An arginine projecting from a target helix stood out in the binding site, where it met both an aromatic ring and acidic side chains of the starting binder. The target was a bacterial HTH hxlR-type domain-containing protein, and the binder was a helical minibinder of 89 residues. All structures and effects on binding described here were computed, and none was tested by experiment.

Target sequence: MDKNKKYNCFFEFTLDIVGGKWKPIILYYINIRSVARHSELKRFIPSINERMLTRQLRELEDDKLIERKVYPVVPPKVEYRLTEYGKSLIPILKSLVLWGKDYAKAIKFDNFKMEFPEN

Starting binder sequence: DLEKMNEAYKFIPNFFKNLHKAKKDPEALEAARKEAQARIKILEKIKKKYEAEEGDEDAKDAAKYTQALIFNLQDILEEVEKAKAKLAQ

Folding the sequences together gives this model.
């Protein structure tokens, strides 16, 4: 989020933090894995390019929705997980999933990979 | 190698946290450009070292993390060039 920006409403503020195509998807998949490495996120979301994934992760970390844990080993081990604020968004994202499932049935759209089961 | 990665990891968010001030300070912009470029050179060597360790999944992940740090430093270079262009107007 841009701390120098004046927002018209809370929804505009919310979208500036978690909006766009990638941030909700990244948060959702980190929740499914509980803890995820960078390479795992790229594999789960193959359509995002590496530079965009890296930018999205930095912004999510700056906004305190995810945290990075760096283990002091060689080679370094780096993991991402949701913060408490990041976890608080998950019920909202699950509601979006339910809406999407219902809408997909209504328009008879069924082109889903379903590579990872949802909880 | 871990020390150099941790130094980049601390530098990157500190630059973005202070970007609004740095945009108005040509000396801060040039210092950030020089530091970002120097750190990219160091991290490129570290990345290639880990890429050469074939069959090691931990090395593959470390190489991708190192590349992620390089991407963040390249974003800093882009922000510096954008800010310098605005100051020249």
């Amino acid at each position: 989020m841009d701390k120098n920006k004046k927002y018209n409403c809370f929804f505009e503020f919310t979208l500036d933090i978690v909006g766009g195509k990638w941030k909700p998807i990244i948060l959702y998949y980190i929740n499914i894995r509980s803890v995820a490495r960078h390479s795992e996120l790229k594999r789960f979301i193959p359509s995002i390019n590496e530079r965009m994934l890296t930018r999205q992760l930095r912004e999510l970390e700056d906004d305190k929705l995810i945290e990075r844990k760096v283990y002091p080993v060689v080679p370094p081990k780096v993991e991402y997980r949701l913060t408490e604020y990041g976890k608080s968004l998950i019920p909202i994202l699950k509601s979006l999933v339910l809406w999407g499932k219902d809408y997909a049935k209504a328009i008879k759209f069924d082109n889903f990979k379903m590579e990872f089961p949802e909880n | 190698d871990l020390e150099k990665m941790n130094e980049a990891y601390k530098f990157i968010p500190n630059f973005f946290k202070n970007l609004h001030k740095a945009k108005k300070d040509p000396e801060a912009l040039e210092a950030a450009r020089k530091e970002a470029q120097a750190r990219i050179k160091i991290l490129e060597k570290i990345k290639k070292k880990y890429e050469a360790e074939e069959g090691d999944e931990d090395a593959k992940d470390a190489a991708k993390y190192t590349q992620a740090l390089i991407f963040n430093l390249q974003d800093i270079l882009e922000e510096v060039e954008k800010a310098k262009a605005k100051l020249a107007q």

That arginine, Arg51, formed a basic patch with the target's Arg55 and Arg58. Binder helix 3 ran from this patch, past the target's Thr54 and Ser39, to its Arg37 and a loop carrying Pro75 and Pro76. Binder helix 1 reached the same loop and also lay against the target's Arg58, Glu61 and Arg68. Each mutant was made from, and compared with, the current lead, initially the starting design.

The mutant Ala22Ile/Phe71Tyr left predicted affinity about the same and was not kept. Binder position 22, in helix 1, made no lasting contact with the target as either residue. In helix 3, tyrosine lay against the target's Glu50, Arg51 and Thr54 just as phenylalanine had, suggesting that the hydroxyl added little. A new salt bridge from binder Asp75 to target Arg58 brought no evident benefit.

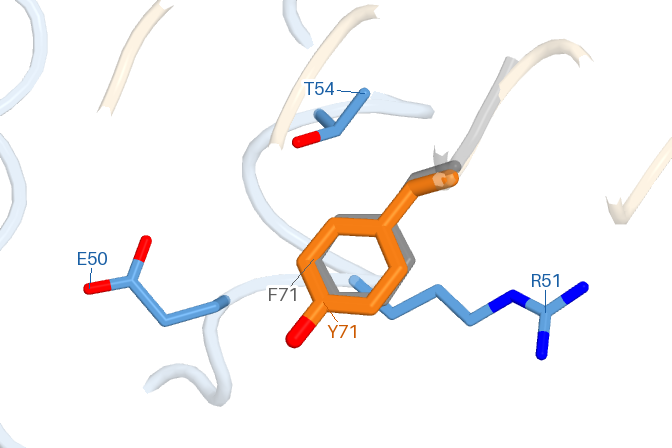
Phe71Tyr, with the old side chain in gray, the new one in orange, and target Glu50, Arg51 and Thr54 in blue. Throughout, dashed lines are the polar contacts of just the one model drawn; the discussion ignores those that don't recur across predictions.

With Phe16Arg/Ala68Leu, predicted affinity fell sharply. In the current lead, binder Phe16 rested on target Arg58 and binder Ala68 on target Thr54, but the mutant could not be placed reliably on the target. An arginine facing Arg58 may have been repelled, and leucine may have been too large for the space beside Thr54. Either mutation could have been responsible.

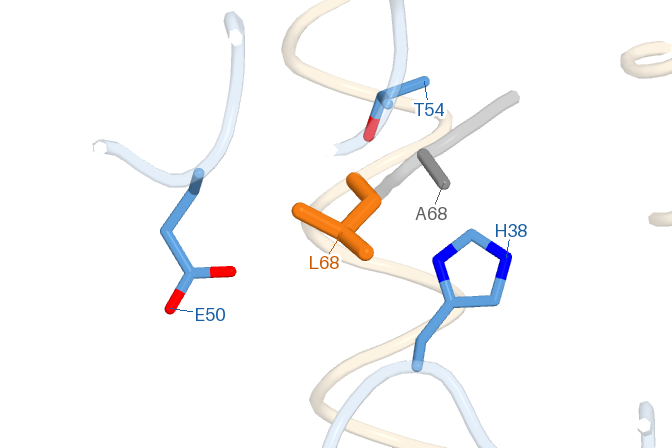
Ala68Leu beside target His38, Glu50 and Thr54.

Asp61Trp/Ala68His was predicted to be severely damaging. Binder Asp61, in helix 3, had formed a salt bridge with target Arg37 and a hydrogen bond with target Ser39. The mutant gave no dependable binding arrangement, so its contacts were unknown. Loss of the carboxylate and crowding by histidine near target Thr54 were both plausible causes.

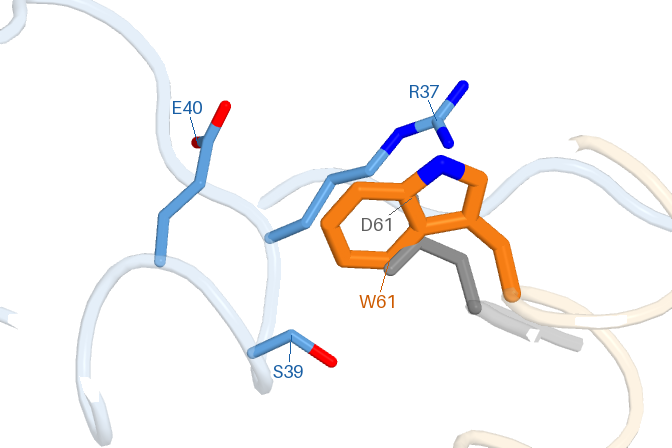
Asp61Trp with target Arg37, Ser39 and Glu40.

Leu2Val was predicted to be harmless, though it offered no gain. Near the start of binder helix 1, leucine had touched the target's Pro72 and Pro76, whereas the shorter valine reached only Pro76. Binder Ala62 also lost its contact with target Pro75. This end of the interface appeared to tolerate somewhat looser packing.

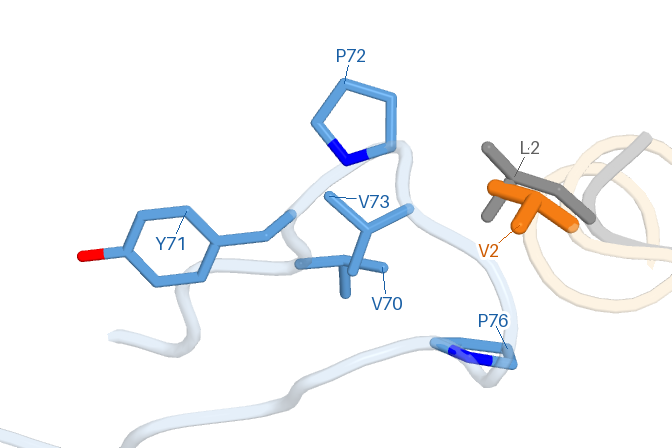
Leu2Val near target Val70, Pro72 and Pro76.

For Lys64Gln/Glu78Phe, predicted affinity was essentially unchanged. Both mutations removed salt bridges from helix 3. Glutamine stayed against target Ser39 but gave up the lysine's pairing with target Glu50, and phenylalanine found no steady partner where glutamate had paired with target Arg51. Binder Gln74 gained a hydrogen bond to Arg51, which may have compensated in part. Neither salt bridge seemed essential.

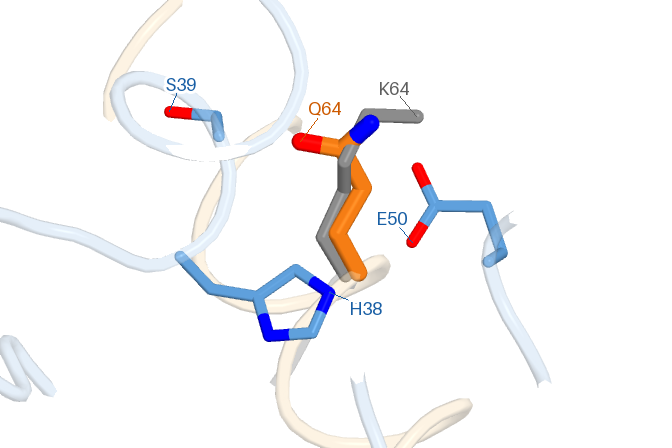
Lys64Gln with target His38, Ser39 and Glu50.

Phe71Tyr/Gln74Glu was expected neither to help nor to hurt, and the starting design remained the current lead. The ring at binder position 71 again kept its contacts. Gln74 in helix 3 had only grazed target Arg51, while glutamate formed a salt bridge with it, and binder His20 gained a hydrogen bond to target Asn4. Because Arg51 already had acidic partners, another may have been redundant.

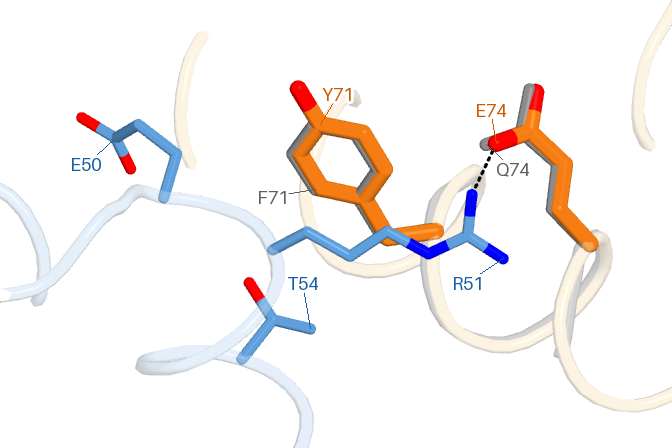
Phe71Tyr/Gln74Glu facing target Glu50, Arg51 and Thr54.

The mutant Tyr9Lys/Phe71Glu showed a large fall in predicted affinity. Binder Tyr9, in helix 1, had lain against the target's Glu61 and Arg68 and hydrogen-bonded to the former, while binder Phe71 had covered the target's Glu50, Arg51 and Thr54. With both rings replaced by flexible, charged side chains, the binder's position became uncertain. Lost aromatic packing was a likely cause, although the two mutations were not separated.

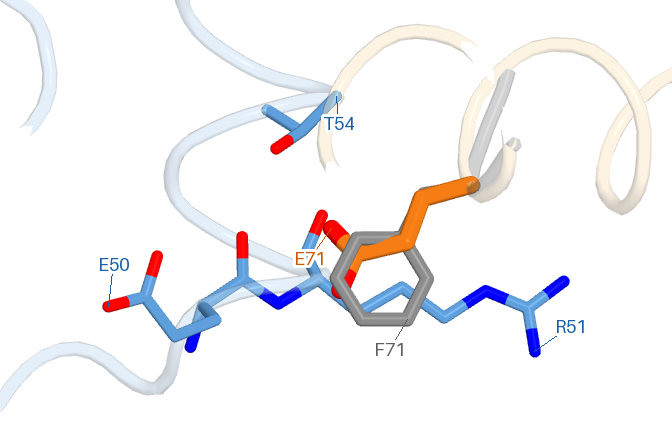
Phe71Glu, overlaid on the earlier design's pose, with target Glu50, Arg51 and Thr54.

With Pro13Arg, the modelled interface improved, and this mutant became the current lead. Proline in binder helix 1 had scarcely reached target Asp62. Arginine lay along target Glu61 and formed salt bridges with it and with Asp62, while binder Asn72 gained a hydrogen bond and Asp75 a salt bridge to target Arg58. The benefit could have come from these contacts or from removing proline, which lacks a backbone amide hydrogen and tends to distort a helix.

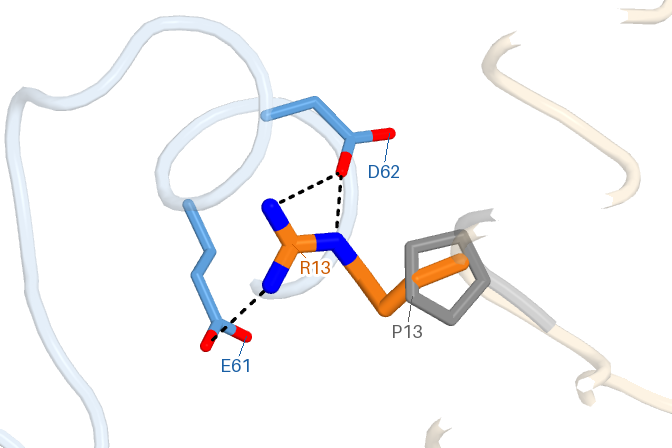
Pro13Arg opposite target Glu61 and Asp62.

Arg13Gln was predicted to be tolerated, with little change in affinity. Glutamine only brushed target Glu61 and made no salt bridges, and binder His20 lost its contact with target Asn4. Since a neutral residue served about as well, the earlier gain probably owed more to removing proline than to adding charge. Arg13 was retained.

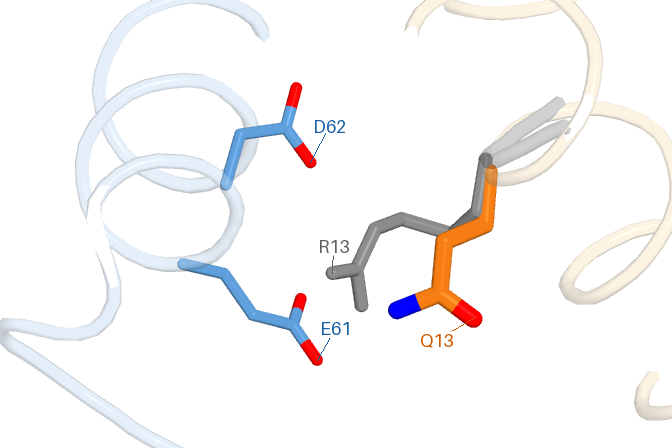
Arg13Gln opposite target Glu61 and Asp62.

Ala62Gly was predicted to be harmful. The methyl group of binder Ala62, in helix 3, had sat against target Pro75, and glycine hardly touched that loop. Binder Leu2 also lost contact with target Pro76, and binder Asp61 lost its packing against target Arg37 and its hydrogen bond to the backbone of target Ser39. Glycine may have both left a gap and made the helix more flexible.

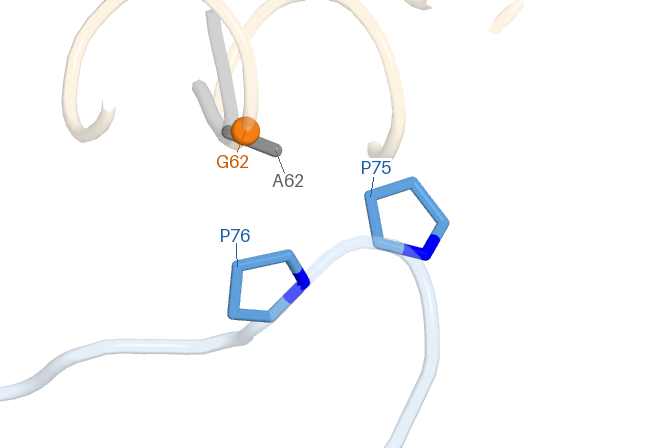
Ala62Gly next to target Pro75 and Pro76.

In the Tyr9Glu/Gln74Trp mutant, the modelled interface deteriorated. Binder Glu9 formed a salt bridge with target Arg68 but lost the tyrosine's contacts with target Glu61. Binder Arg13 lost its pairing with target Asp62 and came close to the like-charged Arg68, against which binder Tyr65 no longer rested. Tryptophan, like glutamine before it, only skimmed target Arg51. The contacts thus pointed toward position 9, without isolating it.

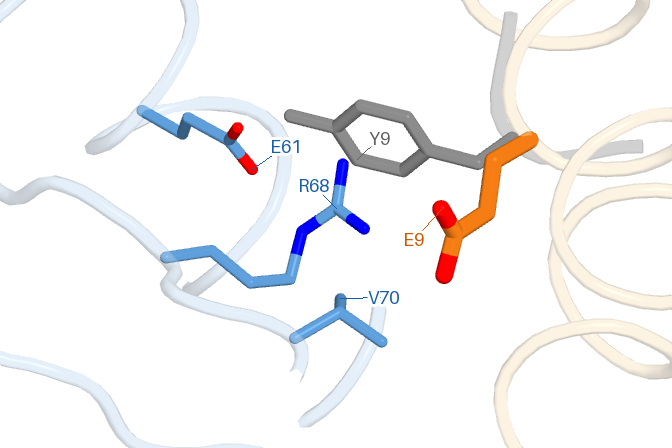
Tyr9Glu among target Glu61, Arg68 and Val70.

Leu2Gly made no appreciable difference to predicted affinity. In the current lead, leucine contacted the target's Val70, Pro72 and Pro76, whereas glycine made only a glancing contact with Pro76. Elsewhere, binder Asp61 gained packing against target Ser39. Together with the valine mutant, this suggested that the side chain at binder position 2 contributed little despite its hydrophobic contacts.

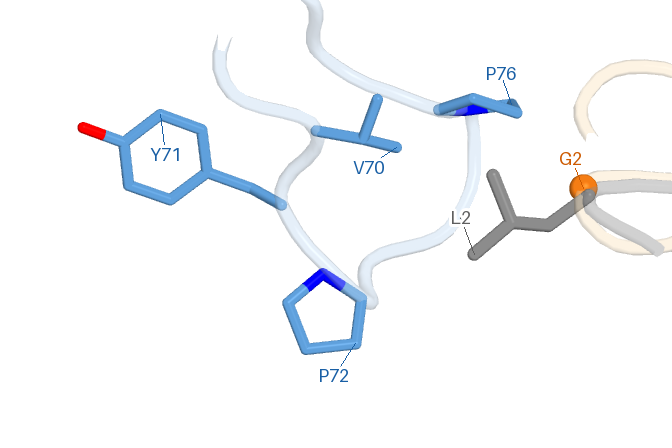
Leu2Gly near target Val70, Pro72 and Pro76.

His20Tyr/Asp58Arg was expected to hurt binding. Tyrosine in helix 1 touched target Asn4 as histidine had. In helix 3, the new arginine stayed against target Pro75 and hydrogen-bonded to its backbone, but the aspartate's salt bridge with target Arg37 was gone. Binder Asp61 and Lys64 also lost contacts with target Ser39. Reversing the charge beside Arg37 seemed the likelier cause, though it was not tested alone.

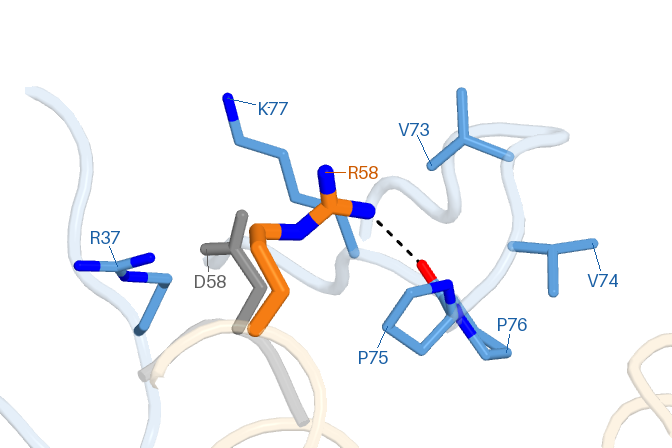
Asp58Arg with target Arg37, Pro75 and Pro76.

With Asp61Gly/Ala68Glu, the modelled interface deteriorated greatly. Glycine lost all of the aspartate's contacts with the target's Arg37 and Ser39, and the salt bridge from binder Asp58 to Arg37 disappeared too. Binder Glu68 touched the target's His38 and Thr54 and hydrogen-bonded to its Tyr80, but confining a charge where a methyl group had sat may have cost more than these contacts returned. The share due to each mutation remained unresolved.

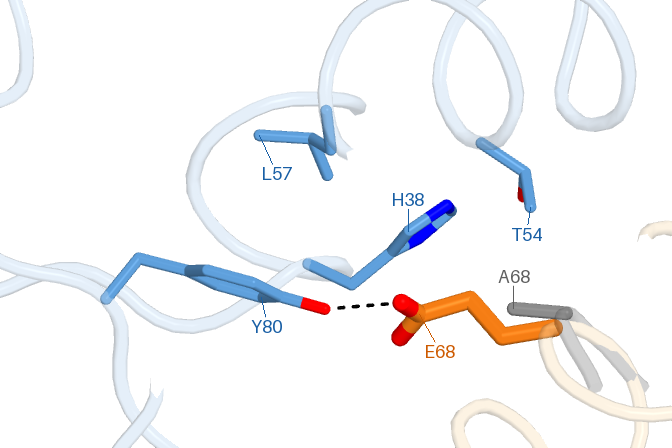
Ala68Glu among target His38, Thr54, Leu57 and Tyr80.

Asn72Tyr caused a steep fall in predicted affinity. Asparagine in binder helix 3 had hydrogen-bonded to target Arg58. Tyrosine lay against the target's Thr54 and Arg58 and hydrogen-bonded to the backbone there, but binder Asp75 lost its salt bridge to Arg58. The ring may have crowded this arginine, although the contacts alone did not explain so large an effect.

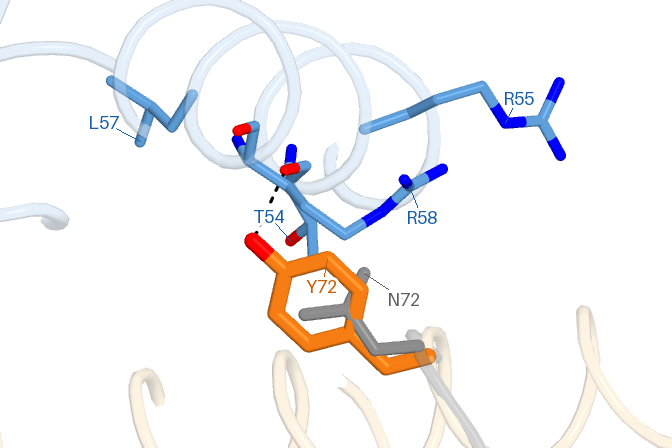
Asn72Tyr beside target Thr54, Arg55, Leu57 and Arg58.

For Lys64Met/Asn72Asp, predicted affinity rose, and both mutations were carried into the current lead. Methionine exchanged the lysine's salt bridge for broader packing across the target's Ser39, Lys42 and Glu50, and binder Asp61 also settled against Ser39. Aspartate, about the size of asparagine, replaced the hydrogen bond to target Arg58 with a salt bridge. Adding negative charge without bulk plausibly suited the basic patch, but neither mutation could be credited alone.

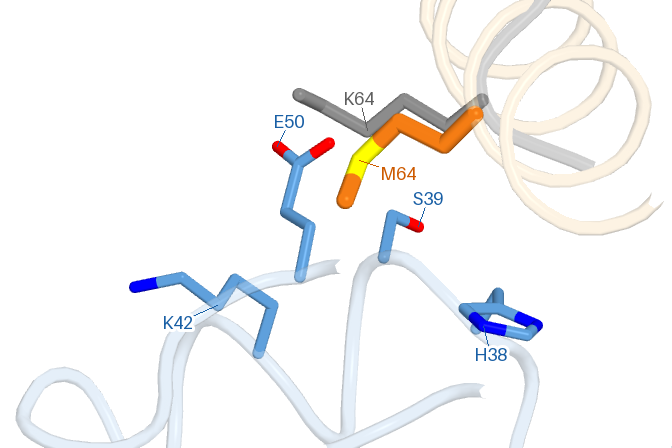
Lys64Met with target His38, Ser39, Lys42 and Glu50.

Phe71Tyr, made on its own, was predicted to be harmless and was not adopted. Tyrosine covered the target's Glu50, Arg51 and Thr54 as phenylalanine did. This agreed with the earlier paired mutants and suggested that the shared ring did the work, with the hydroxyl making little difference.

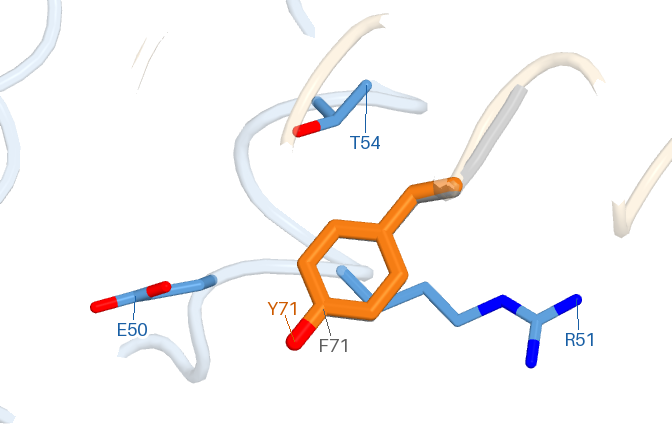
Phe71Tyr against target Glu50, Arg51 and Thr54.

Asp61Glu left predicted affinity about level, so aspartate stayed. The longer binder side chain kept its hydrogen bonds to target Ser39 and added one to the backbone of target His38. It still touched target Arg37 but no longer formed a salt bridge, and binder Met64 lost contact with the target's Lys42 and Glu50. Hydrogen bonding around Ser39 may have mattered more than the lost contacts, or the new bond may have offset them.

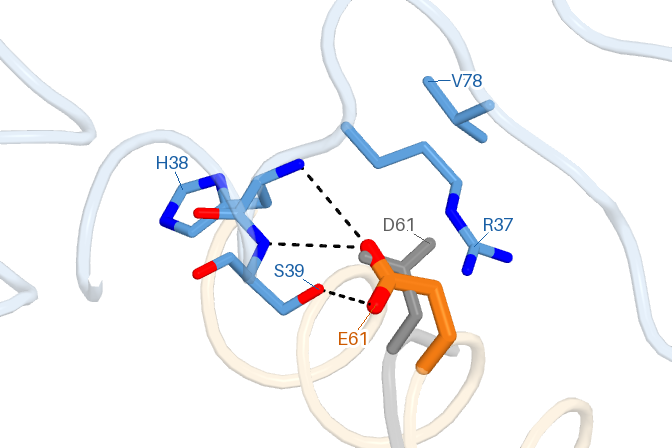
Asp61Glu with target Arg37, His38, Ser39 and Val78.

Met64Ser/Tyr65Leu was predicted to be damaging. In helix 3, serine traded the methionine's packing for hydrogen bonds to the target's His38 and Glu50. Leucine touched the target's Lys77 and Val78 but lost the tyrosine's packing and hydrogen bond with target Arg68, and binder Asp61 lost part of its hold on target Ser39. Either smaller side chain could have weakened the fit.

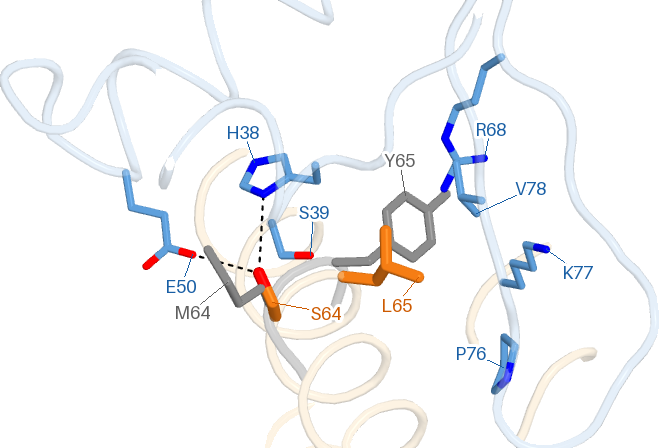
Met64Ser/Tyr65Leu with target His38, Ser39, Glu50, Arg68, Lys77 and Val78.

The best design overall was Pro13Arg/Lys64Met/Asn72Asp. Its predicted affinity was far above that of the starting design, and its interface was modelled with confidence.

Final binder sequence: DLEKMNEAYKFIRNFFKNLHKAKKDPEALEAARKEAQARIKILEKIKKKYEAEEGDEDAKDAAMYTQALIFDLQDILEEVEKAKAKLAQ

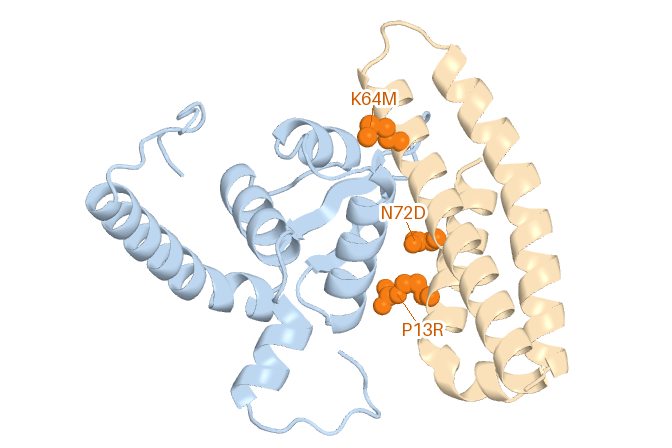
The whole final complex, with the target in pale blue, the binder in pale orange, and the Pro13Arg, Lys64Met and Asn72Asp side chains as orange spheres.

Overall, the predictions favored a binder whose helix 3 offered acidic side chains to the target's arginines. Binder Asp72 and Asp75 faced the patch of Arg51, Arg55 and Arg58, while binder Asp58 and a carboxylate at position 61, either aspartate or glutamate, engaged the region of target Arg37 and Ser39. Between these groups, the favored binder had alanine at 62 against target Pro75, alanine at 68 against target Thr54, and methionine at 64. It also kept tyrosines at 9 and 65 around target Arg68, phenylalanine at 16, and phenylalanine or tyrosine at 71. At position 13, arginine or glutamine was preferable to proline, whereas positions 2, 22, 74 and 78 accepted at least some substitutions.

Single mutations argued against glycine at binder position 62 and a bulky ring at 72. Paired mutations argued, less conclusively, against larger residues at 68, loss of the acid at 61, positive charge at 16 or 58, and loss of the rings at 9, 65 or 71. An extra salt bridge did not reliably raise predicted affinity, and the predictions favored complementary charge where the side chain also fitted the space and preserved the surrounding packing.